# Tuning a nanobody against a DUF4279 protein

The target is a DUF4279 domain-containing protein from Gimesia chilikensis, possibly a single domain of it: MAYFVSRADEAPLDPDRVESILSAGQSIVQWELVSTVPDLQGTCEFRSRMDQIAEVRVFTALISFEGDEDAILEFALWFQSQYDLPLVFGHPAAPAEIELTSIQTVEDLQSAMEDEWG

The starting binder is a nanobody (VHH): QVQLVESGGGLVQAGGSLRLSCAASGFTVSSYFMRWYRQAPGKEREWVAAIVPLDGITYYADSVKGRFTISRDNAKNTVYLQMNSLKPEDTAVYYCNVPGKRKDNVRKPYWGQGTQVTVSA

Predicted complex (target, then binder):
């Protein structure tokens, strides 16, 4: 169950921009740069408003997640608000990806997932 | 314009192997999330495997994990599915897929025409 966030234009994530966002995020716990795994840039935990945890792994082309689904969705919307270029939310098994720029709430993202992924 | 052409299917005995190919044109396979799906007669199309743009991280459905390997050859603009230890329940038409681009919160996917794999007991 590896949900992901990536750029809508399929370009790589800007590593300096990601670093800036994740190192400063109030809900981000223990951002760590990683140099020992190819393509893995860093890891952290995201703590949702309801104290649920998403494990966050940042790669060259995407951010992948493990953990609580609601926390993952909350992270995705928060990260879109910080990155300022269009991002998409996806799953390896889903044939369509959801553009985050027009989604405001976790509930709206859940509805979009239900409508498109079924 | 985007085209995906699957090939490499055929008839094989259980325990055998096949390698499927997905030749792409109109885009660069390494820049997109590339996926394999399959559809058995009378069943819904199901996801099999995916390979991440650039990084090349791979994901698999539980039913094929350890037996199938997705890969790509950027020089040939082609994605592969190596299928080992085949079982009769792997019998299906196999499709490759790339997500399309839309500005309406959804990307419409593009599909190939498929290649038939038949695994006899």
């Amino acid at each position: 169950m590896a949900y992901f966030v990536s750029r809508a234009d399929e370009a790589p994530l800007d590593p300096d921009r990601v670093e800036s966002i994740l190192s400063a995020g109030q809900s981000i716990v223990q951002w760590e740069l990683v140099s020992t795994v190819p393509d893995l840039q860093g890891t952290c935990e995201f703590r949702s408003r309801m104290d649920q945890i998403a494990e966050v792994r940042v790669f060259t082309a995407l951010i992948s997640f493990e953990g609580d689904e609601d926390a993952i969705l909350e992270f995705a919307l928060w990260f879109q608000s910080q990155y300022d270029l269009p991002l998409v939310f996806g799953h390896p098994a889903a044939p369509a990806e959801i553009e985050l720029t027009s989604i405001q709430t976790v509930e709206d993202l859940q509805s979009a997932m239900e409508d498109e992924w079924g | 314009q985007v085209q995906l052409v699957e090939s490499g299917g055929g008839l094989v005995q259980a325990g055998g192997s096949l390698r499927l190919s997905c030749a792409a044109s109109g885009f660069t396979v390494s820049s997109y999330f590339m996926r394999w799906y399959r559809q058995a007669p009378g069943k819904e199309r199901e996801w099999v495997a995916a390979i991440v743009p650039l990084d090349g991280i791979t994901y698999y459905a539980d039913s094929v994990k350890g037996r199938f390997t997705i890969s790509r050859d950027n020089a040939k603009n082609t994605v592969y599915l190596q299928m080992n230890s085949l079982k009769p329940e792997d019998t299906a038409v196999y499709y490759c897929n790339v997500p399309g681009k839309r500005k309406d919160n959804v990307r419409k996917p593009y599909w190939g025409q498929g290649t038939q794999v038949t695994v006899s007991a």

The site combines a largely nonpolar target loop, Pro92 to Pro95, a second loop, Phe59 to Ala61, and the acidic side chains of Glu10 and Glu97. Numbering runs sequentially along each chain, without an antibody scheme.

Every structure and binding verdict here comes from computation rather than experiment. Each trial applies script-chosen mutations to the incumbent, the best binder so far.

## Trial 1

The mutations are p.Ser31Asn, p.Asp104Gln and p.Arg107His. Binder Ser31 grazes target Glu10, and Asp104 has no stable partner. In CDR3, Arg107 forms salt bridges with target Glu10 and Glu97 and hydrogen-bonds to the Ala8 backbone.

In silico, this set should lower affinity for the target, so the starting design stays. No reliable pose emerges. Histidine is shorter than arginine and mostly neutral, so uncompensated loss of the salt bridges may contribute.

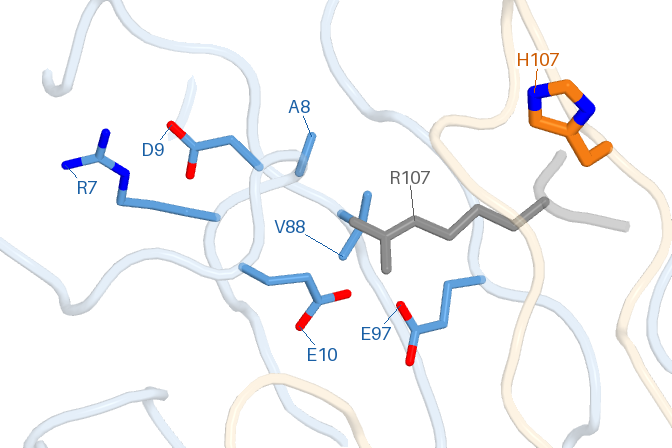
Close-up of p.Arg107His laid onto the earlier pose, with the old side chain gray, the new one orange, and target residues including Ala8, Glu10 and Glu97 blue. Throughout, dashed lines are the polar contacts of just the one model drawn; only those that persist from model to model count as bonds in the text.

## Trial 2

CDR3 receives p.Lys101Asn, p.Asn105Phe and p.Val106Asn. Of the old residues, only Asn105 reaches the target, brushing its Glu99 and Ser102.

With these mutations, predicted affinity will probably decrease, and they are discarded. The variant cannot be placed confidently, and the sparse original contacts do not explain the result.

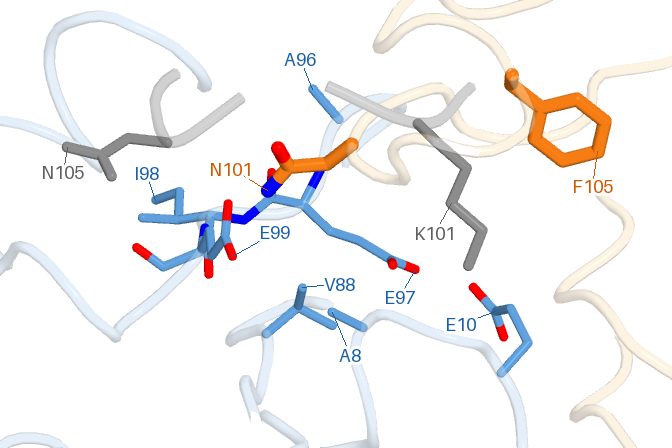
Mutations p.Lys101Asn and p.Asn105Phe laid onto the earlier pose, with target Glu10, Glu97 and Glu99.

## Trial 3

This trial pairs p.Arg35Lys with p.Asn105Lys. In CDR1, Arg35 hydrogen-bonds to the backbone of target Pro92 and Ala94 and forms a salt bridge with Glu97. Binder Asn105 is peripheral.

The variant is one to drop: it is predicted to bind worse. Its pose is uncertain. Lysine keeps the charge but lacks arginine's branched array of hydrogen-bond donors, which may be needed to engage several partners at once.

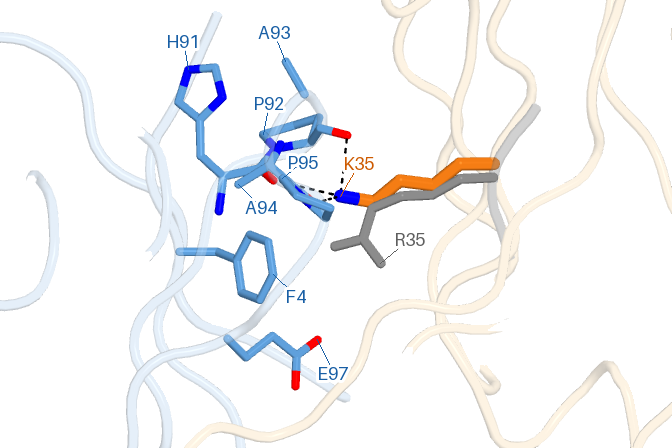
Mutation p.Arg35Lys with target Pro92, Ala94 and Glu97.

## Trial 4

Here p.Arg35Tyr comes with p.Asn97Glu, p.Pro99Val and p.Lys101Arg. Binder Arg35 holds the loop as above, Asn97 and Pro99 skim target Pro95, and Pro99 also grazes target Glu97. Binder Lys101 has no lasting contact.

Were the binder to take these on, the expected result would be a loss of binding, so the incumbent stands. No dependable pose is found. Removing an arginine and adding an acid near target Glu97 plausibly worsens the charge match.

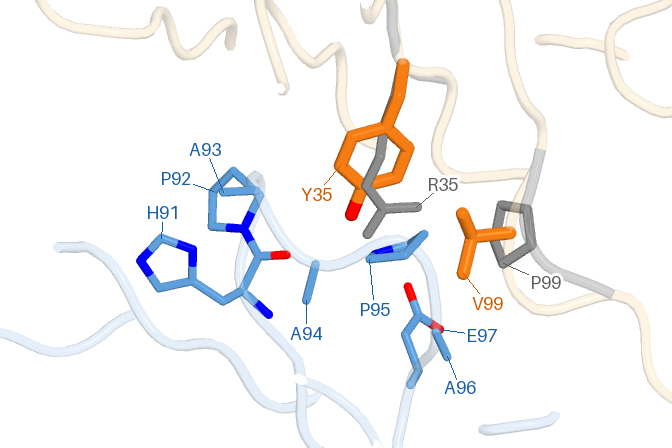
Mutations p.Arg35Tyr and p.Pro99Val laid onto the earlier pose, with target His91 through Glu97.

## Trial 5

The single mutation p.Ile57Gly alters a CDR2 residue that rests against target Phe59.

As a result, predicted affinity is lost, and Ile57 stays. The new contacts are uncertain, but glycine removes a hydrophobic side chain and loosens the backbone, and either could be responsible.

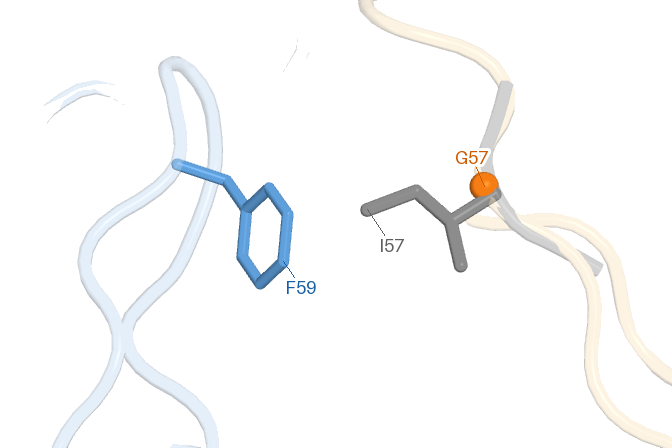
Mutation p.Ile57Gly with target Phe59.

## Trial 6

The mutations are p.Thr28His, p.Tyr32Arg, p.Pro99His and p.Arg107Leu. Binder Thr28 has no steady partner, Tyr32 lies against target Glu10, and Pro99 skims target Pro95 and Glu97. Binder Arg107 bonds to target Ala8, Glu10 and Glu97.

In silico, the combination should raise affinity, and it becomes the incumbent. Binder Arg32 now forms a salt bridge with target Glu10, which also gains a hydrogen bond from binder Ser31. Binder His99 sits against target Ala96 and Glu97 and bonds to the latter's backbone. On the binder, His28 remains free, Leu107 only brushes target Glu99, and Arg35 loses its salt bridge. Arg32 may compensate for the departed Arg107, though no mutation is isolated.

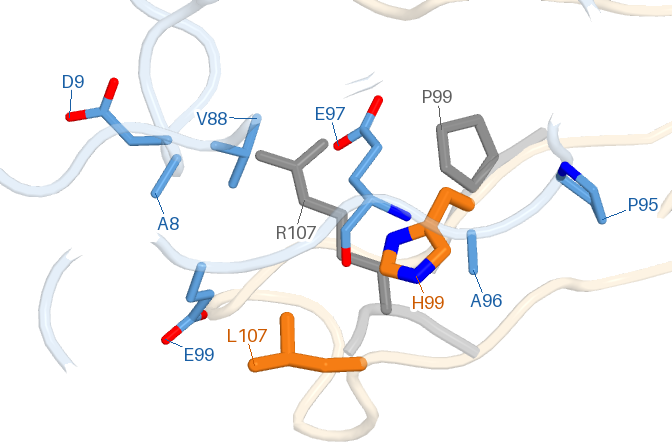
Mutations p.Arg107Leu and p.Pro99His with target Val88, Ala96, Glu97 and Glu99.

## Trial 7

In CDR2, p.Tyr59Glu replaces a ring that leans on target Pro92.

With this change, modelled affinity will probably decrease, so Tyr59 is retained. The glutamate still touches target Pro92 and bonds to the Met1 backbone, but binder Ser31, Arg35 and Lys103 each lose an interaction. An aromatic face likely suits the proline better than a carboxylate does.

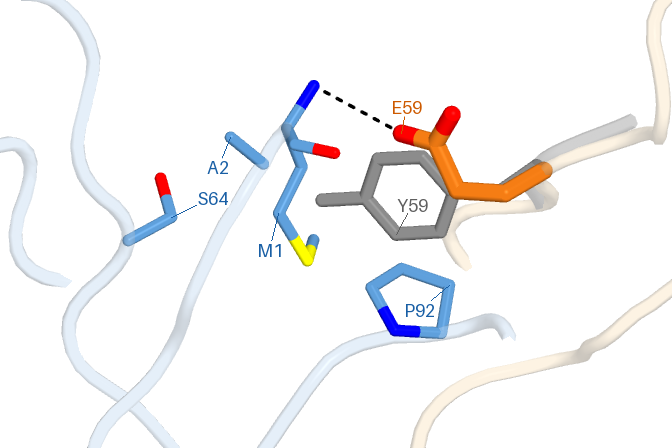
Mutation p.Tyr59Glu with target Met1 and Pro92.

## Trial 8

This trial combines p.Ser31Thr and p.Lys101Arg. In the incumbent, Ser31 hydrogen-bonds to target Glu10, and Lys101 forms a salt bridge with target Glu97.

The variant is a drop, computed to bind the target worse. Both bonds disappear, and each new residue merely grazes target Glu10. Even conservative swaps can apparently upset the geometry of polar contacts in this setting.

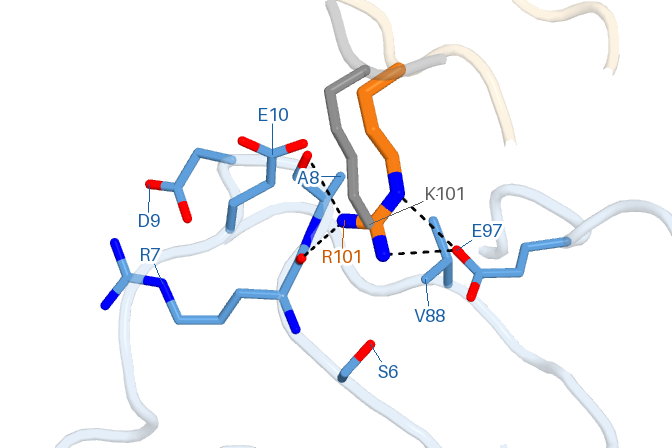
Mutation p.Lys101Arg with target Ala8, Glu10 and Glu97.

## Trial 9

The set is p.Ser31Phe, p.Phe33His, p.Tyr59Leu and p.Arg102Gly. Binder Ser31 bonds to target Glu10, while Phe33 covers target Phe4, Leu62 and Pro92. Binder Tyr59 meets that same proline, and Arg102 pairs with target Glu99.

Were the binder to adopt them, the predicted result would be a large loss of binding, and none is kept. No credible pose remains. Removing a hydrogen bond and a salt bridge while reshaping the nonpolar surface may simply be too disruptive.

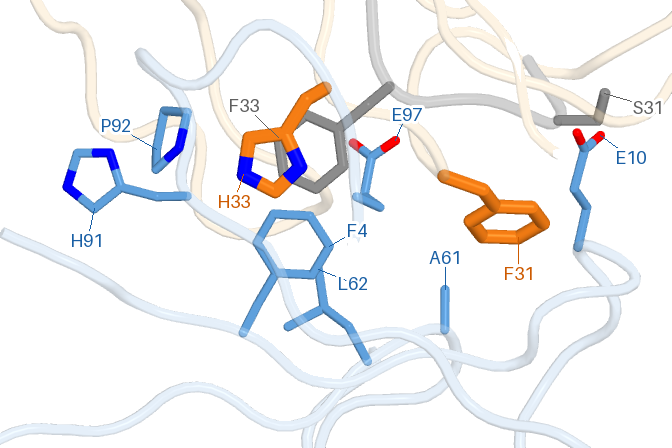
Mutations p.Phe33His and p.Ser31Phe with target Phe4, Glu10, Leu62 and Pro92.

## Trial 10

Now p.Ser31Thr is tested alone, at the serine that hydrogen-bonds to target Glu10.

As a result, computed affinity is neither clearly gained nor lost, and the incumbent stays. Threonine touches target Glu10 without the hydrogen bond, suggesting that this bond is dispensable. The decline in trial 8 therefore points to p.Lys101Arg or to the pairing.

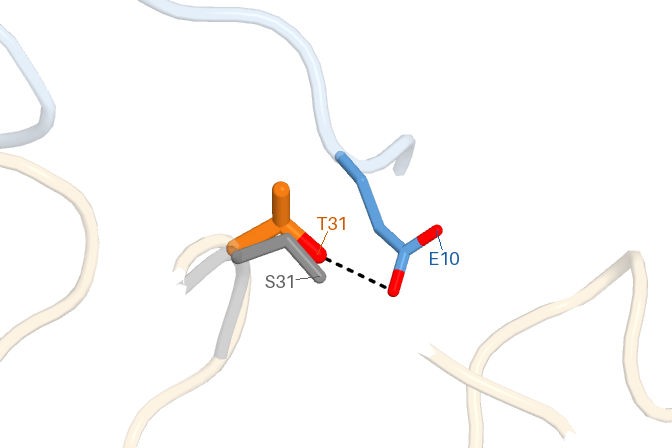
Mutation p.Ser31Thr with target Glu10.

## Trial 11

Here p.Ser31Thr joins p.Phe33Val and p.Leu54His. Binder Ser31 bonds to target Glu10, and Phe33 covers target Phe4, Leu62 and Pro92. In CDR2, Leu54 rests on target Pro12 and Ala61.

In silico, these mutations should raise affinity, and all are carried forward. Binder His54 preserves leucine's packing and adds a hydrogen bond to the backbone of target Glu10, whose side chain bonds to binder Thr31. Binder Val33 retains only target Phe4. The added backbone bond could outweigh the reduced packing, but the credit cannot be divided.

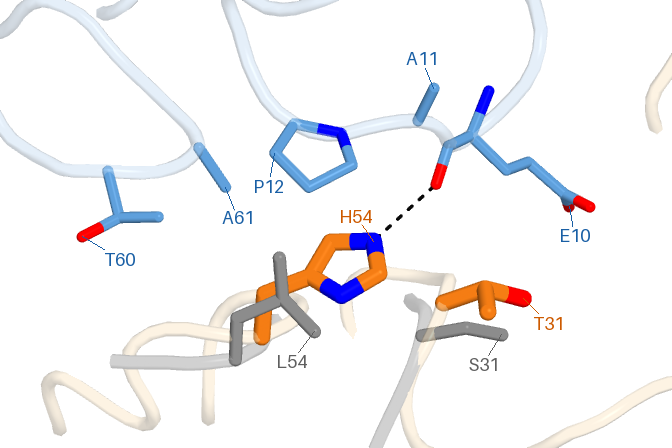
Mutations p.Leu54His and p.Ser31Thr with target Glu10, Pro12 and Ala61.

## Trial 12

The mutation p.Lys101Arg is now tried alone. Binder Lys101 touches target Glu10 and forms a salt bridge with Glu97.

With this swap, predicted affinity will probably increase, giving a new incumbent. Arginine keeps both contacts and bonds to the backbone of target Ala8. Binder Arg35 regains its salt bridge with target Glu97, and binder Asn97 settles against target Pro95. The contrast with trial 8 suggests that the changes at binder positions 33 and 54 let arginine sit more productively.

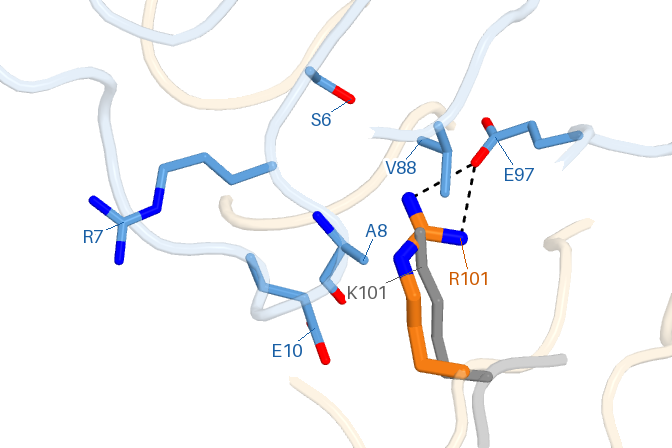
Mutation p.Lys101Arg with target Arg7, Ala8, Glu10 and Glu97.

## Trial 13

The mutations are p.Asp55Thr, p.Ile57Met, p.His99Leu and p.Arg102Gln. Binder Asp55 hydrogen-bonds to target Thr60 and the backbone of Thr60 and Ala61, despite the like charge of nearby target Asp39. Binder Ile57 meets target Phe59, His99 covers target Ala96 and Glu97, and Arg102 pairs with target Glu99.

This variant is a drop, predicted to bind far worse. It has no trustworthy pose. Disrupting the aspartate's hydrogen bonds and the arginine's salt bridge is a plausible cause, though neither is tested separately.

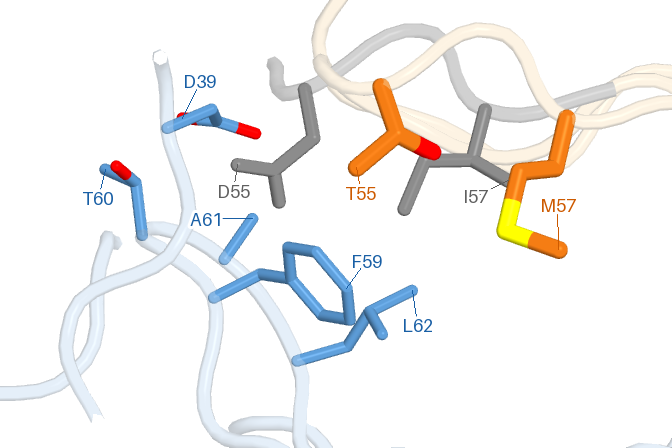
Mutations p.Asp55Thr and p.Ile57Met with target Asp39, Phe59, Thr60 and Ala61.

## Trial 14

CDR3 receives p.Arg102Lys and p.Asp104Gly. Binder Arg102 forms a salt bridge with target Glu99, whereas Asp104 has no persistent contact.

Were the binder to take on both, the modelled result would be a loss of binding, so neither is kept. Lysine maintains the bridge, and glycine grazes target Glu99. Binder His99 and Asn105 gain bonds to the target backbone, but Thr31 lets go of target Glu10, and Arg35 loses its bond to target Ala94. The CDR3 gains may come at CDR1's expense.

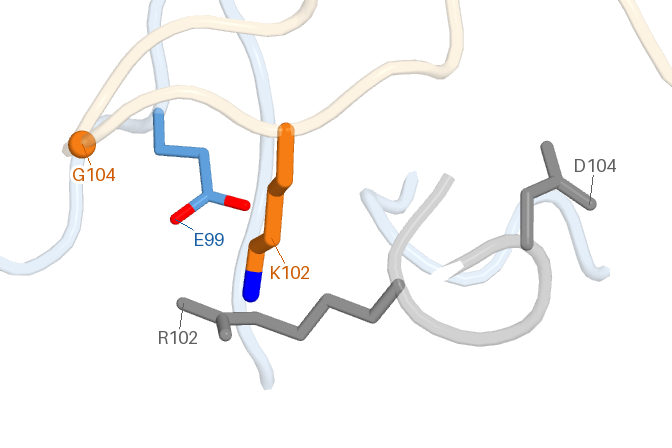
Mutations p.Arg102Lys and p.Asp104Gly with target Glu99, the old binder laid onto the new pose.

## Trial 15

This trial combines p.Val52Thr, p.Thr58Pro and p.Asp104Gly. In CDR2, Val52 touches target Leu62, while the other two residues lack steady partners.

As a result, predicted affinity is essentially neither gained nor lost, and the incumbent remains. Binder Thr52 keeps valine's contact, and Pro58 and Gly104 stay unengaged. Binder Asn105 bonds to target Glu99 and Ser102, but the CDR1 losses of trial 14 recur, perhaps cancelling the benefit.

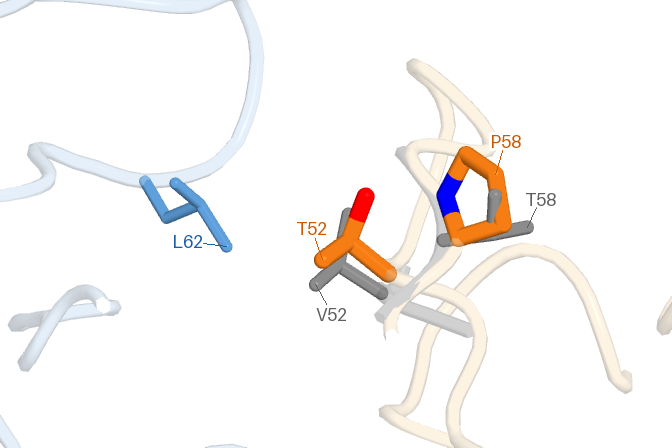
Mutations p.Val52Thr and p.Thr58Pro with target Leu62.

## Trial 16

The mutation p.His99Ala shortens a CDR3 side chain lying against target Ala96 and Glu97.

In silico, it should raise affinity, and it enters the incumbent. Alanine keeps both contacts, although binder Arg101 stops touching target Glu10. The ring appears unnecessary, but no new contact explains the gain.

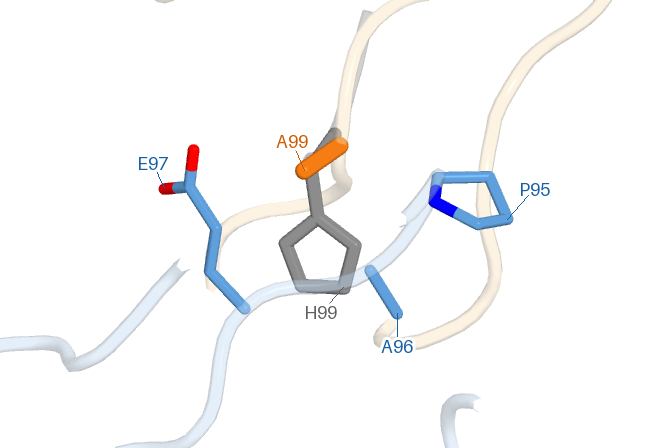
Mutation p.His99Ala with target Pro95, Ala96 and Glu97.

## Trial 17

Near the end of CDR3, p.Pro109Val replaces a proline nestled against target Pro95 and Ala96.

With this mutation, computed affinity will probably decrease sharply, so Pro109 stays. Valine touches only target Pro95. Binder Arg35 and Arg101 gain contacts, while Pro53, Tyr59 and Asn97 lose some. Such scattered changes suggest that proline's rigid ring helps seat the whole binder.

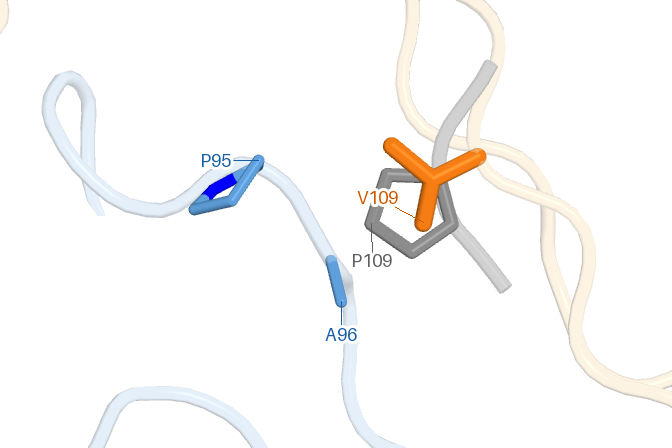
Mutation p.Pro109Val with target Pro95 and Ala96.

## Trial 18

The mutations are p.Val52Thr and p.Asp104Gly. Binder Val52 rests on target Leu62, and Asp104 has no regular partner.

The variant is a keeper, predicted to bind better, and becomes the incumbent. Threonine still meets target Leu62, and glycine makes no steady contact. Binder Asn105 gains a backbone-to-backbone bond with target Glu99, while binder Val106 and Leu107 reach target Glu116 and Val88, respectively. Binder Arg101 loses its salt bridge, and Arg35 and Asp55 shed some packing.

Glycine may let CDR3 lie along the target strand, since the Asn105 bond appears in every Gly104 variant. Trials 14 and 15 suggest that this alone is insufficient. Having Ala99, or lacking Lys102 and Pro58, could make the difference for this binder.

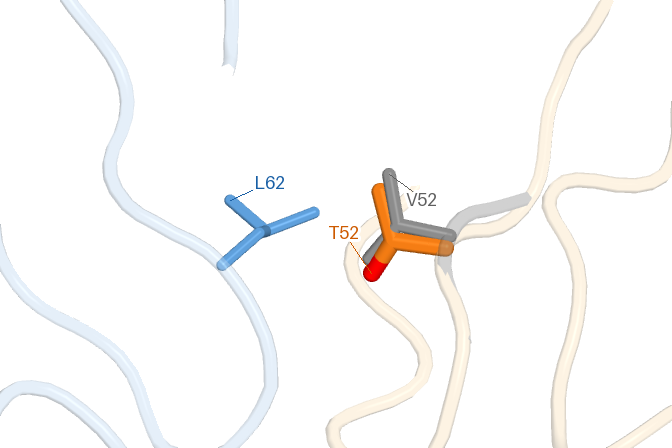
Mutation p.Val52Thr with target Leu62.

## The resulting design

The best design overall comes from trial 18: QVQLVESGGGLVQAGGSLRLSCAASGFHVSTRVMRWYRQAPGKEREWVAAITPHDGITYYADSVKGRFTISRDNAKNTVYLQMNSLKPEDTAVYYCNVAGRRKGNVLKPYWGQGTQVTVSA

It carries p.Thr28His, p.Ser31Thr, p.Tyr32Arg, p.Phe33Val, p.Val52Thr, p.Leu54His, p.Pro99Ala, p.Lys101Arg, p.Asp104Gly and p.Arg107Leu. It is predicted to bind far better than the start, with a confidently modelled interface.

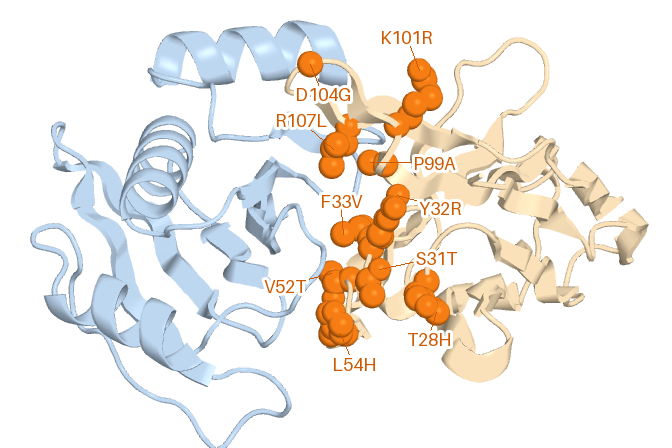
The whole final complex, with the target pale blue, the binder pale orange and side chains that differ from the start as orange spheres.

## What this target wants from a binder

The predictions favor rings and hydrogen-bond donors around the target's Pro92 to Pro95 loop. Binder Tyr59, Pro109 and the framework residues Tyr37, Trp47 and Trp111 supply the rings, while Arg35 bonds to the loop's backbone. At the target's Phe59 to Ala61 loop, the models prefer hydrophobic Ile57 and hydrogen-bonding Asp55 on the binder.

They also favor positive charges facing the target's glutamates: binder Arg32, Arg35, Arg102 and Lys108 pair with target Glu10, Glu97, Glu99 and Glu116, respectively. The preferred CDR3 has small residues at 99 and 104, with Asn105 and Leu107 bonding backbone to backbone with the target strand. Binder His54 and Arg101 arrive with predicted gains but show no steady contact in the final model, so their roles are less certain.

The predictions argue against glycine at binder position 57, glutamate at 59 and especially valine at 109. Replacing Arg35, Asp55 or Arg102 also looks unfavorable, although that evidence comes only from combined mutations.